Tuning a nanobody against a DUF3939 domain-containing protein

The starting design is a 124-residue nanobody that rests all three of its binding loops (CDRs) against the target, a DUF3939 domain-containing protein. Every structure and binding outcome here is a computational estimate, and none has been measured.

Target sequence: MFRFFKTGKEEREITKDELEQAMAQFLEKNANIVYTVLVNDDYTVNYDLLKPYLPAFPTNIFLITKETLEVFEHTEENLNLVKEIDIVQKAVDQYVTEKEMFPIVEGSEDRLICGMKLGPYLDRILKRDLYISEKHYLVSSKPDRKKQKSG

Starting design: EVQLLESGGGEVQPGGSLRLSCAASGFTVSQFTMSWYRQAPGKQREWVSTIYYRGGIKYAESVKGRFTISRDNAKNTLYLQMSSLRAEDTAVYYCATESLASLILGLDEDDLYWGQGTLVTVKP

The predicted pose of the binder on its target:
Amino acid sequence: MFRFFKTGKEEREITKDELEQAMAQFLEKNANIVYTVLVNDDYTVNYDLLKPYLPAFPTNIFLITKETLEVFEHTEENLNLVKEIDIVQKAVDQYVTEKEMFPIVEGSEDRLICGMKLGPYLDRILKRDLYISEKHYLVSSKPDRKKQKSG
Amino acid sequence: EVQLLESGGGEVQPGGSLRLSCAASGFTVSQFTMSWYRQAPGKQREWVSTIYYRGGIKYAESVKGRFTISRDNAKNTLYLQMSSLRAEDTAVYYCATESLASLILGLDEDDLYWGQGTLVTVKP
Repeated sequence: MFRFFKTGKEEREITKDELEQAMAQFLEKNANIVYTVLVNDDYTVNYDLLKPYLPAFPTNIFLITKETLEVFEHTEENLNLVKEIDIVQKAVDQYVTEKEMFPIVEGSEDRLICGMKLGPYLDRILKRDLYISEKHYLVSSKPDRKKQKSG
Repeated sequence: EVQLLESGGGEVQPGGSLRLSCAASGFTVSQFTMSWYRQAPGKQREWVSTIYYRGGIKYAESVKGRFTISRDNAKNTLYLQMSSLRAEDTAVYYCATESLASLILGLDEDDLYWGQGTLVTVKP
């Protein structure tokens, strides 16, 4: 494939960080748009709206959770994880609505989801540890990014 | 462009009630975490209450049981219903929202959009 000066952008793999920066810029400039337009039905990223914000034409694909906008590498294992996060987020929403509290393990600094509390709201057993963010109350595969104190 | 316009402030006697409104434009309130803050003269701004994008609600201990945060998605408006008002509630009240960009980037910076504020005065 020739690189032409038509757009000035090359074709290459982009990083997760580059994708997240493009998503953030898009959402900052398009706050009225329903954000799920960035995610295809099969959980793959939809680059069409992100092109003006990307530093290159991406040759790789990412998966994005529809309920929480968390970005993952494109693997079969991660597709299962993305689907689980979305299911669990909906269950957490129901739990919070009914109980007016969060279904986390008592005293967990990481805000680990308590499978016993959430179980009545799920049709499955959690297959992995999932967390609820402190700031936005979103289900994630990792605990909140916190500033590390000097050791 | 994100804009937040507070209204509903005024003078009230101790024990009285007020409802503050924050009309939003340039974004959909149901997709954003929104908060109320207040600043008394000569004091630092303090957090009052938050309604999270997924529906969770938190209150500062000093207002819990007296203030109720809510939103009306059809009117694109955030509310703060204040009751049992005390002299120490006298402040300029601001609504604030955090962008979805901050959510995605995981920023720990205080990158909020602010309204201009509405003054609440509780007479001594």

Residues are numbered sequentially along each chain, not by an antibody scheme. In CDR1, Phe27 and Gln31 meet the target's stretch from Ala31 to Tyr35. In CDR2, Tyr52 lies against target Lys135 and Tyr137, while Arg54 forms salt bridges with target Glu67 and Asp93. CDR3 lays hydrophobic side chains along the target helix bearing Glu20, Met23 and Ala24. Each round makes one change to the incumbent, the best design so far.

Suppose Asp108→Tyr were present in CDR3. Would the nanobody be predicted to become a poorer binder?

Result: No, about as good as before. The aspartate only grazes target Lys147, and the tyrosine only grazes target Lys135, so neither has much hold. The incumbent stays.

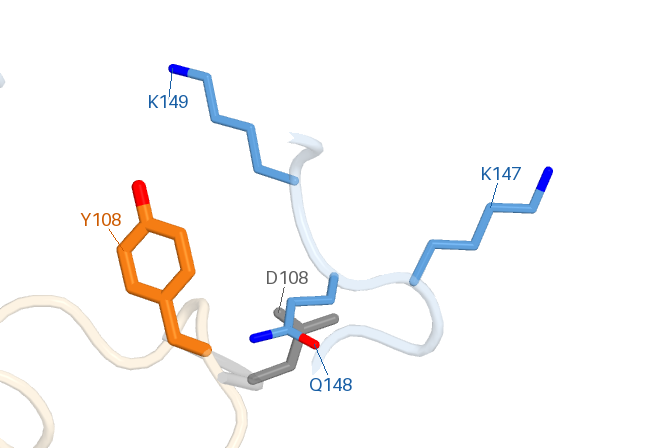
Asp108→Tyr near target Lys147, Gln148 and Lys149, with the old side chain gray, the new one orange and target residues blue. Throughout, dashed lines are the polar contacts of just the one model drawn; the text counts only contacts that most of the models share.

Is the Asp108→Asn variant predicted to bind worse than the incumbent?

Result: No, it is equivalent, and is not kept. The neutral amide also just brushes target Lys135, which suggests that charge here matters little in this pose.

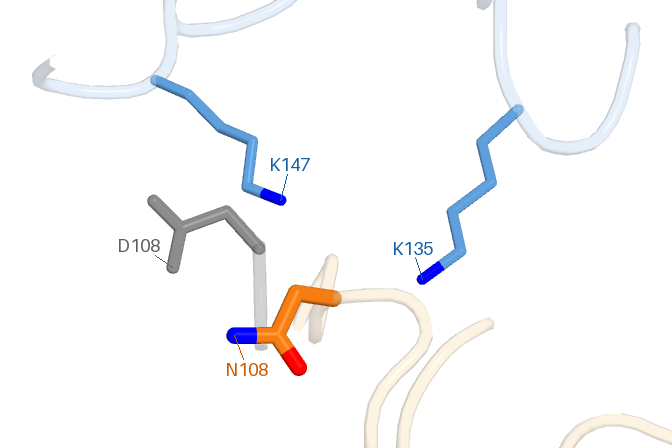
Asp108→Asn, with target Lys135 and Lys147.

Is predicted binding preserved with Tyr53→Phe in CDR2?

Result: Yes, essentially preserved. The ring still rests on target Leu138, but without its hydroxyl it loses a hydrogen bond to the backbone of target Glu67. Binder Lys58 also loses its bond to target Tyr137. Neither bond seems essential, and the incumbent stands.

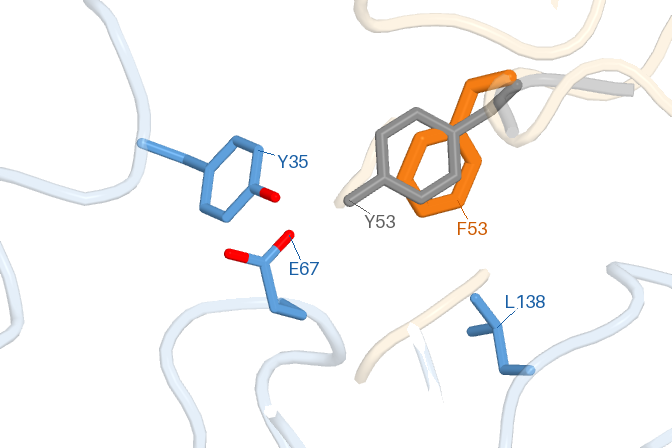
Tyr53→Phe among target Tyr35, Glu67 and Leu138.

Suppose Tyr52→Phe were present in CDR2. Would modelled binding be poorer?

Result: No, about as good as before. The ring stays against target Tyr137, while its other target partner shifts from Lys135 to His136. The hydroxyl appears dispensable, but with nothing gained, Tyr52 remains.

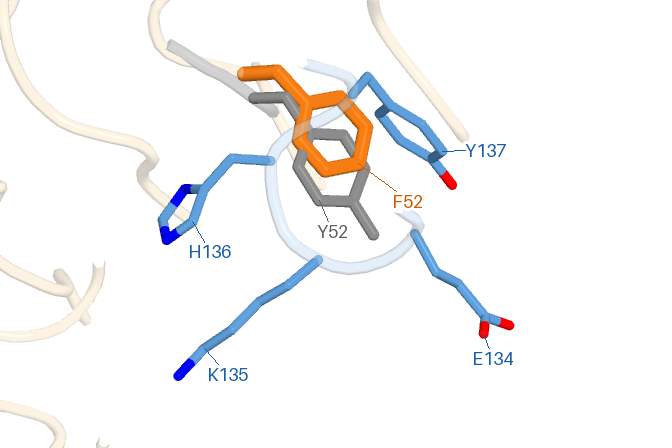
Tyr52→Phe beside target Glu134, Lys135, His136 and Tyr137.

Is the CDR1 variant Thr28→Val expected to bind worse than the incumbent?

Result: No, it is equivalent. Threonine skims target Ala31 and Asn32, whereas valine, similar in shape but nonpolar, settles against Asn32. Binder Gln31 gains contact with target Val34, and binder Lys58 loses its hydrogen bond to target Tyr137. The change is set aside.

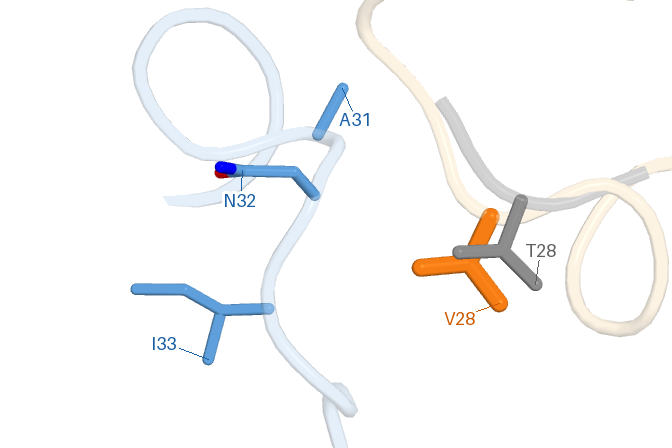
Thr28→Val, with target Ala31, Asn32 and Ile33.

Is computed binding preserved with Val29→Phe in CDR1?

Result: Preserved and improved, making this the new incumbent. Neither side chain keeps steady contact with the target, so the effect is probably indirect, perhaps through the larger ring reshaping the loop. The backbones of binder Gly26 and Thr28 gain hydrogen bonds to target Asn32 and Ala31 respectively, and binder Arg54 gains one to target Tyr35, although some CDR3 packing is lost.

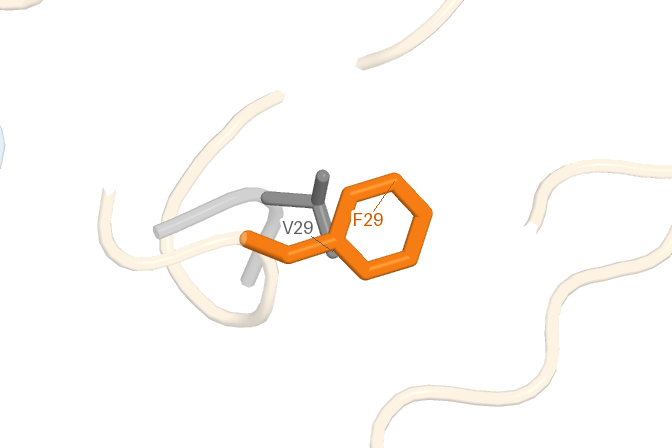
Val29→Phe, with no target residue close enough to draw.

Suppose Glu109→Asp were present in CDR3. Would the design be expected to become a poorer binder?

Result: Yes, a poorer one, so Glu109 stays. Both acids scarcely reach target Lys135, so their own contacts do not explain the drop. Elsewhere, despite some new contacts, binder Gly26, Arg54 and Ser102 lose hydrogen bonds to target Asn32, Tyr35 and His136 respectively.

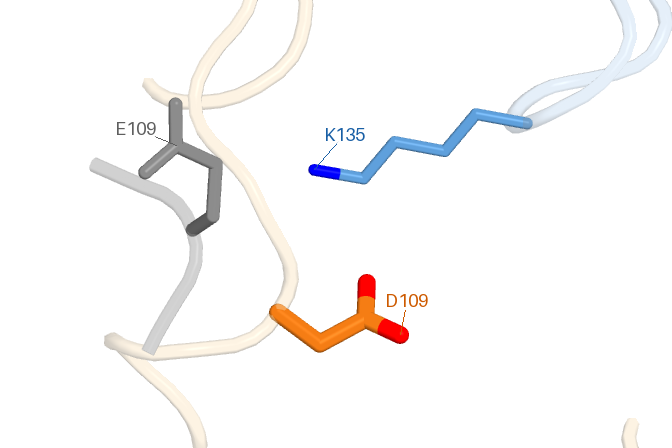
Glu109→Asp near target Lys135, with the old binder laid onto the new pose.

Is the CDR3 variant Leu107→Gly predicted to bind worse than the incumbent?

Result: No, it is better, and is carried forward. Leucine makes only glancing contact with target Ala24, while the glycine backbone hydrogen-bonds to target Lys135. Glycine can adopt backbone angles that other residues resist, which may let the loop turn toward this partner.

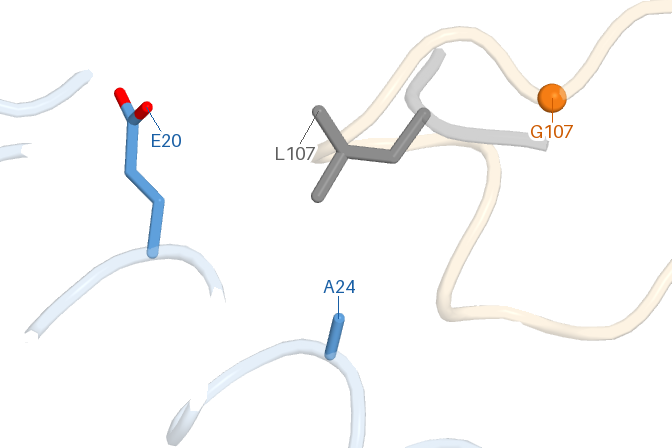
Leu107→Gly, with target Glu20 and Ala24.

Is predicted binding preserved when Glu109→Asp is tried again, now alongside Gly107?

Result: Yes, essentially preserved, and the incumbent stays. Neither acid now has a lasting target contact. The earlier penalty may have depended on the surrounding loop.

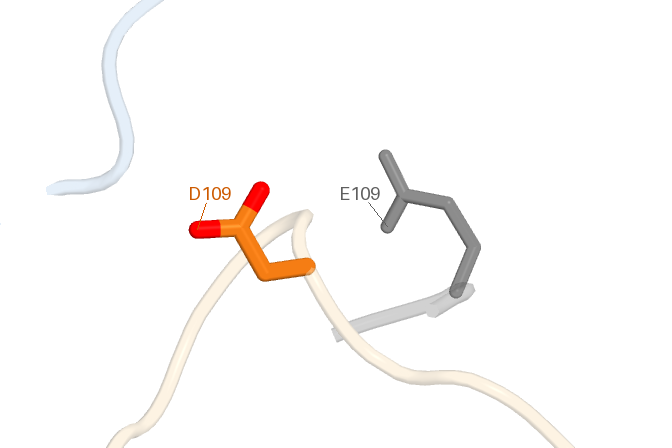
Glu109→Asp, with the old binder laid onto the new pose and no target residue near enough to draw.

Suppose Gly55→Arg were present in CDR2. Would modelled binding be poorer?

Result: Yes, far poorer, and the change is dropped. Glycine only brushes target Val96. Arginine hydrogen-bonds to the backbone of target Glu67, lies against target Gln89 and forms a salt bridge with target Asp93. Yet binder Arg54 already uses these partners, so the two arginines may crowd and repel each other. Binder Tyr53 and Arg54 lose contacts with target Tyr35, and binder Lys58 loses its bond to target Tyr137.

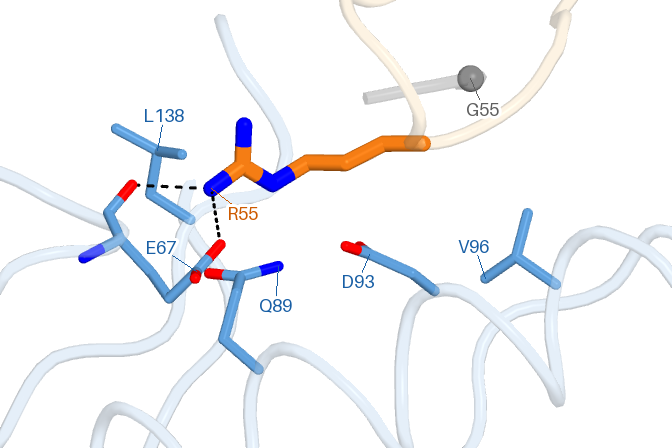
Gly55→Arg among target Glu67, Gln89, Asp93 and Val96.

Is the CDR3 variant Leu105→Gln expected to bind worse than the incumbent?

Result: No, it is better, and becomes the incumbent. Leucine leans on target Ala24. Glutamine sits elsewhere, against target Leu69 and Glu70, hydrogen-bonding to the backbones of target Thr68 and Val139 while its own backbone pairs with that of Leu69. Its amide can satisfy backbone groups as leucine cannot, which probably anchors the loop. Binder Thr33 also gains a bond to target His136.

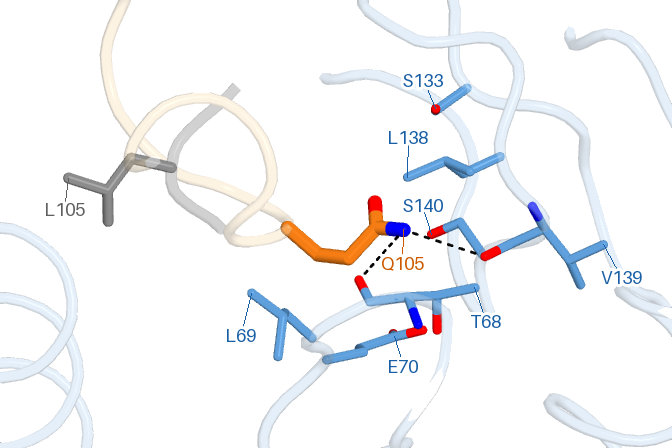
Leu105→Gln near target Thr68, Leu69, Glu70 and Val139, with the old binder laid onto the new pose.

Is computed binding preserved with Leu100→Trp in CDR3?

Result: No, it is greatly reduced, so Leu100 stays. Leucine fits against target Leu27 and Ala31. Tryptophan keeps Leu27 and reaches target Tyr35, Leu69 and Leu138, but its bulk seems to displace its neighbours. Binder Tyr53 and Leu103 lose their packing against target Tyr35, and binder Ser102 loses a hydrogen bond to target His136.

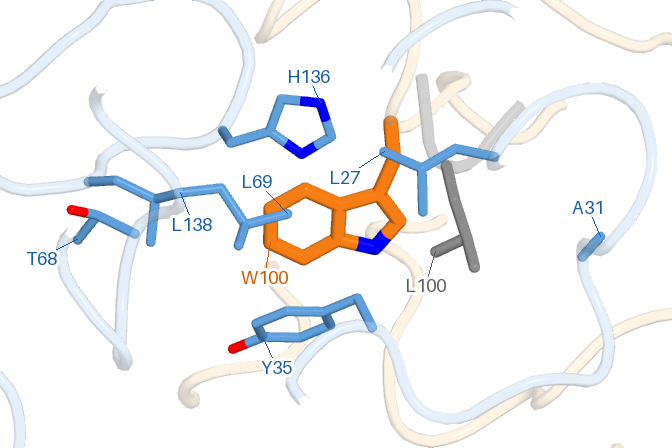
Leu100→Trp among target Leu27, Ala31, Tyr35, Leu69 and Leu138.

Suppose Tyr52→His were present in CDR2. Would the nanobody be predicted to become a poorer binder?

Result: Yes, a far poorer one, and the incumbent stands. Like tyrosine, histidine contacts target His136 and Tyr137, and it adds a hydrogen bond to the His136 backbone. However, binder Arg54, Leu100 and Gln105 lose packing against target Leu138, Ala31 and Leu69 respectively. The smaller, more polar ring may support the pose less well.

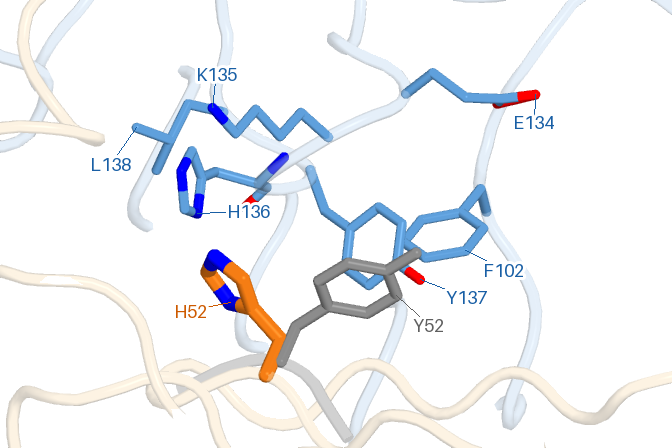
Tyr52→His beside target Phe102, Lys135, His136 and Tyr137.

Is the Tyr52→Lys variant expected to bind worse than the incumbent?

Result: Yes, it is far worse, and is discarded. Lysine lies along target Lys135 and Tyr137 and bonds to the Lys135 backbone, but gives up tyrosine's contact with target His136. Binder Thr33 also loses its bond to that histidine. Since phenylalanine is tolerated in an earlier round, this surface seems to prefer a broad, largely nonpolar ring.

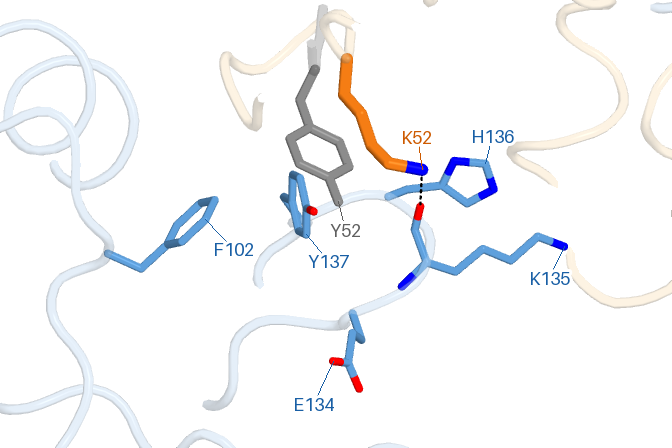
Tyr52→Lys, with target Phe102, Lys135, His136 and Tyr137.

Is predicted binding preserved with Phe32→Ser in CDR1?

Result: Yes, essentially preserved. Phenylalanine only skims target Ala31 and serine makes no steady contact, so there seems little to lose. Binder Thr28 trades packing against target Asn32 for hydrogen bonds to the nearby target backbone. The incumbent stays.

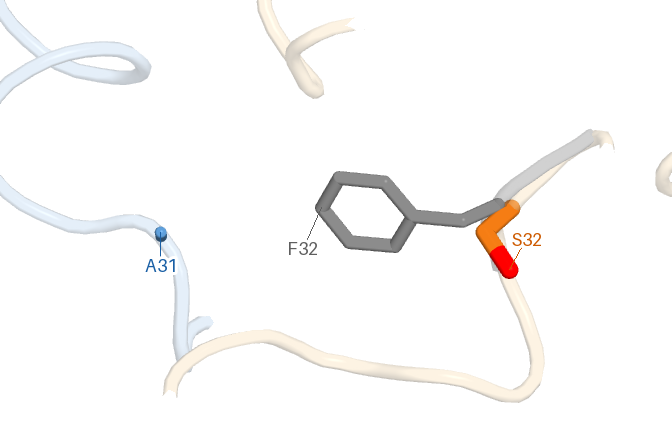
Phe32→Ser near target Ala31.

The best design overall is Val29→Phe/Leu105→Gln/Leu107→Gly. It is predicted to bind far better than the starting design, and its interface is modelled with confidence.

Final design: EVQLLESGGGEVQPGGSLRLSCAASGFTFSQFTMSWYRQAPGKQREWVSTIYYRGGIKYAESVKGRFTISRDNAKNTLYLQMSSLRAEDTAVYYCATESLASLIQGGDEDDLYWGQGTLVTVKP

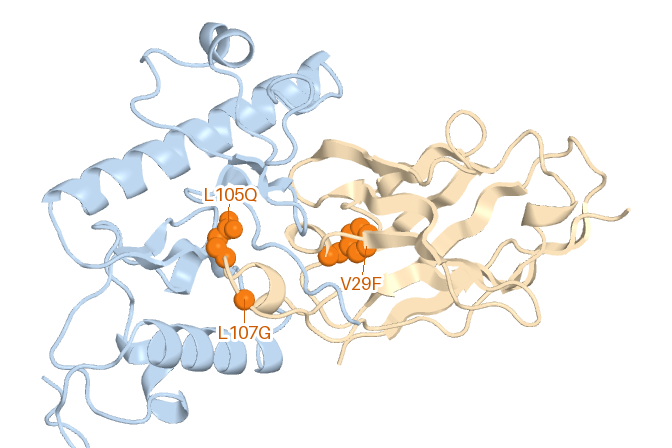
The whole final complex, with the target pale blue, the binder pale orange and the side chains that differ from the start as orange spheres.

The predictions favor a binder that engages this target with all three loops. In CDR1, Phe27, Thr28 and Gln31 hold the target's Ala31 to Tyr35 stretch, largely through hydrogen bonds involving backbone, with apparently indirect help from Phe29. In CDR2, they favor tyrosine or phenylalanine at 52 against target His136 and Tyr137, and accept either ring at 53. Binder Arg54, never varied, pairs with target Glu67 and Asp93.

In CDR3, the favored design sets Leu100, Ala101 and Ile104 against the target helix and Leu103 against target Tyr35 and His136. It has glutamine at 105 to bond with target backbone, and flexible glycine at 107. Binder positions 32 and 108 look tolerant where tested, although Asp108 ends up in a salt bridge with target Arg145. The predictions argue against histidine or lysine at binder position 52, a second arginine at 55 and tryptophan at 100, each of which makes new contacts of its own while established ones are lost.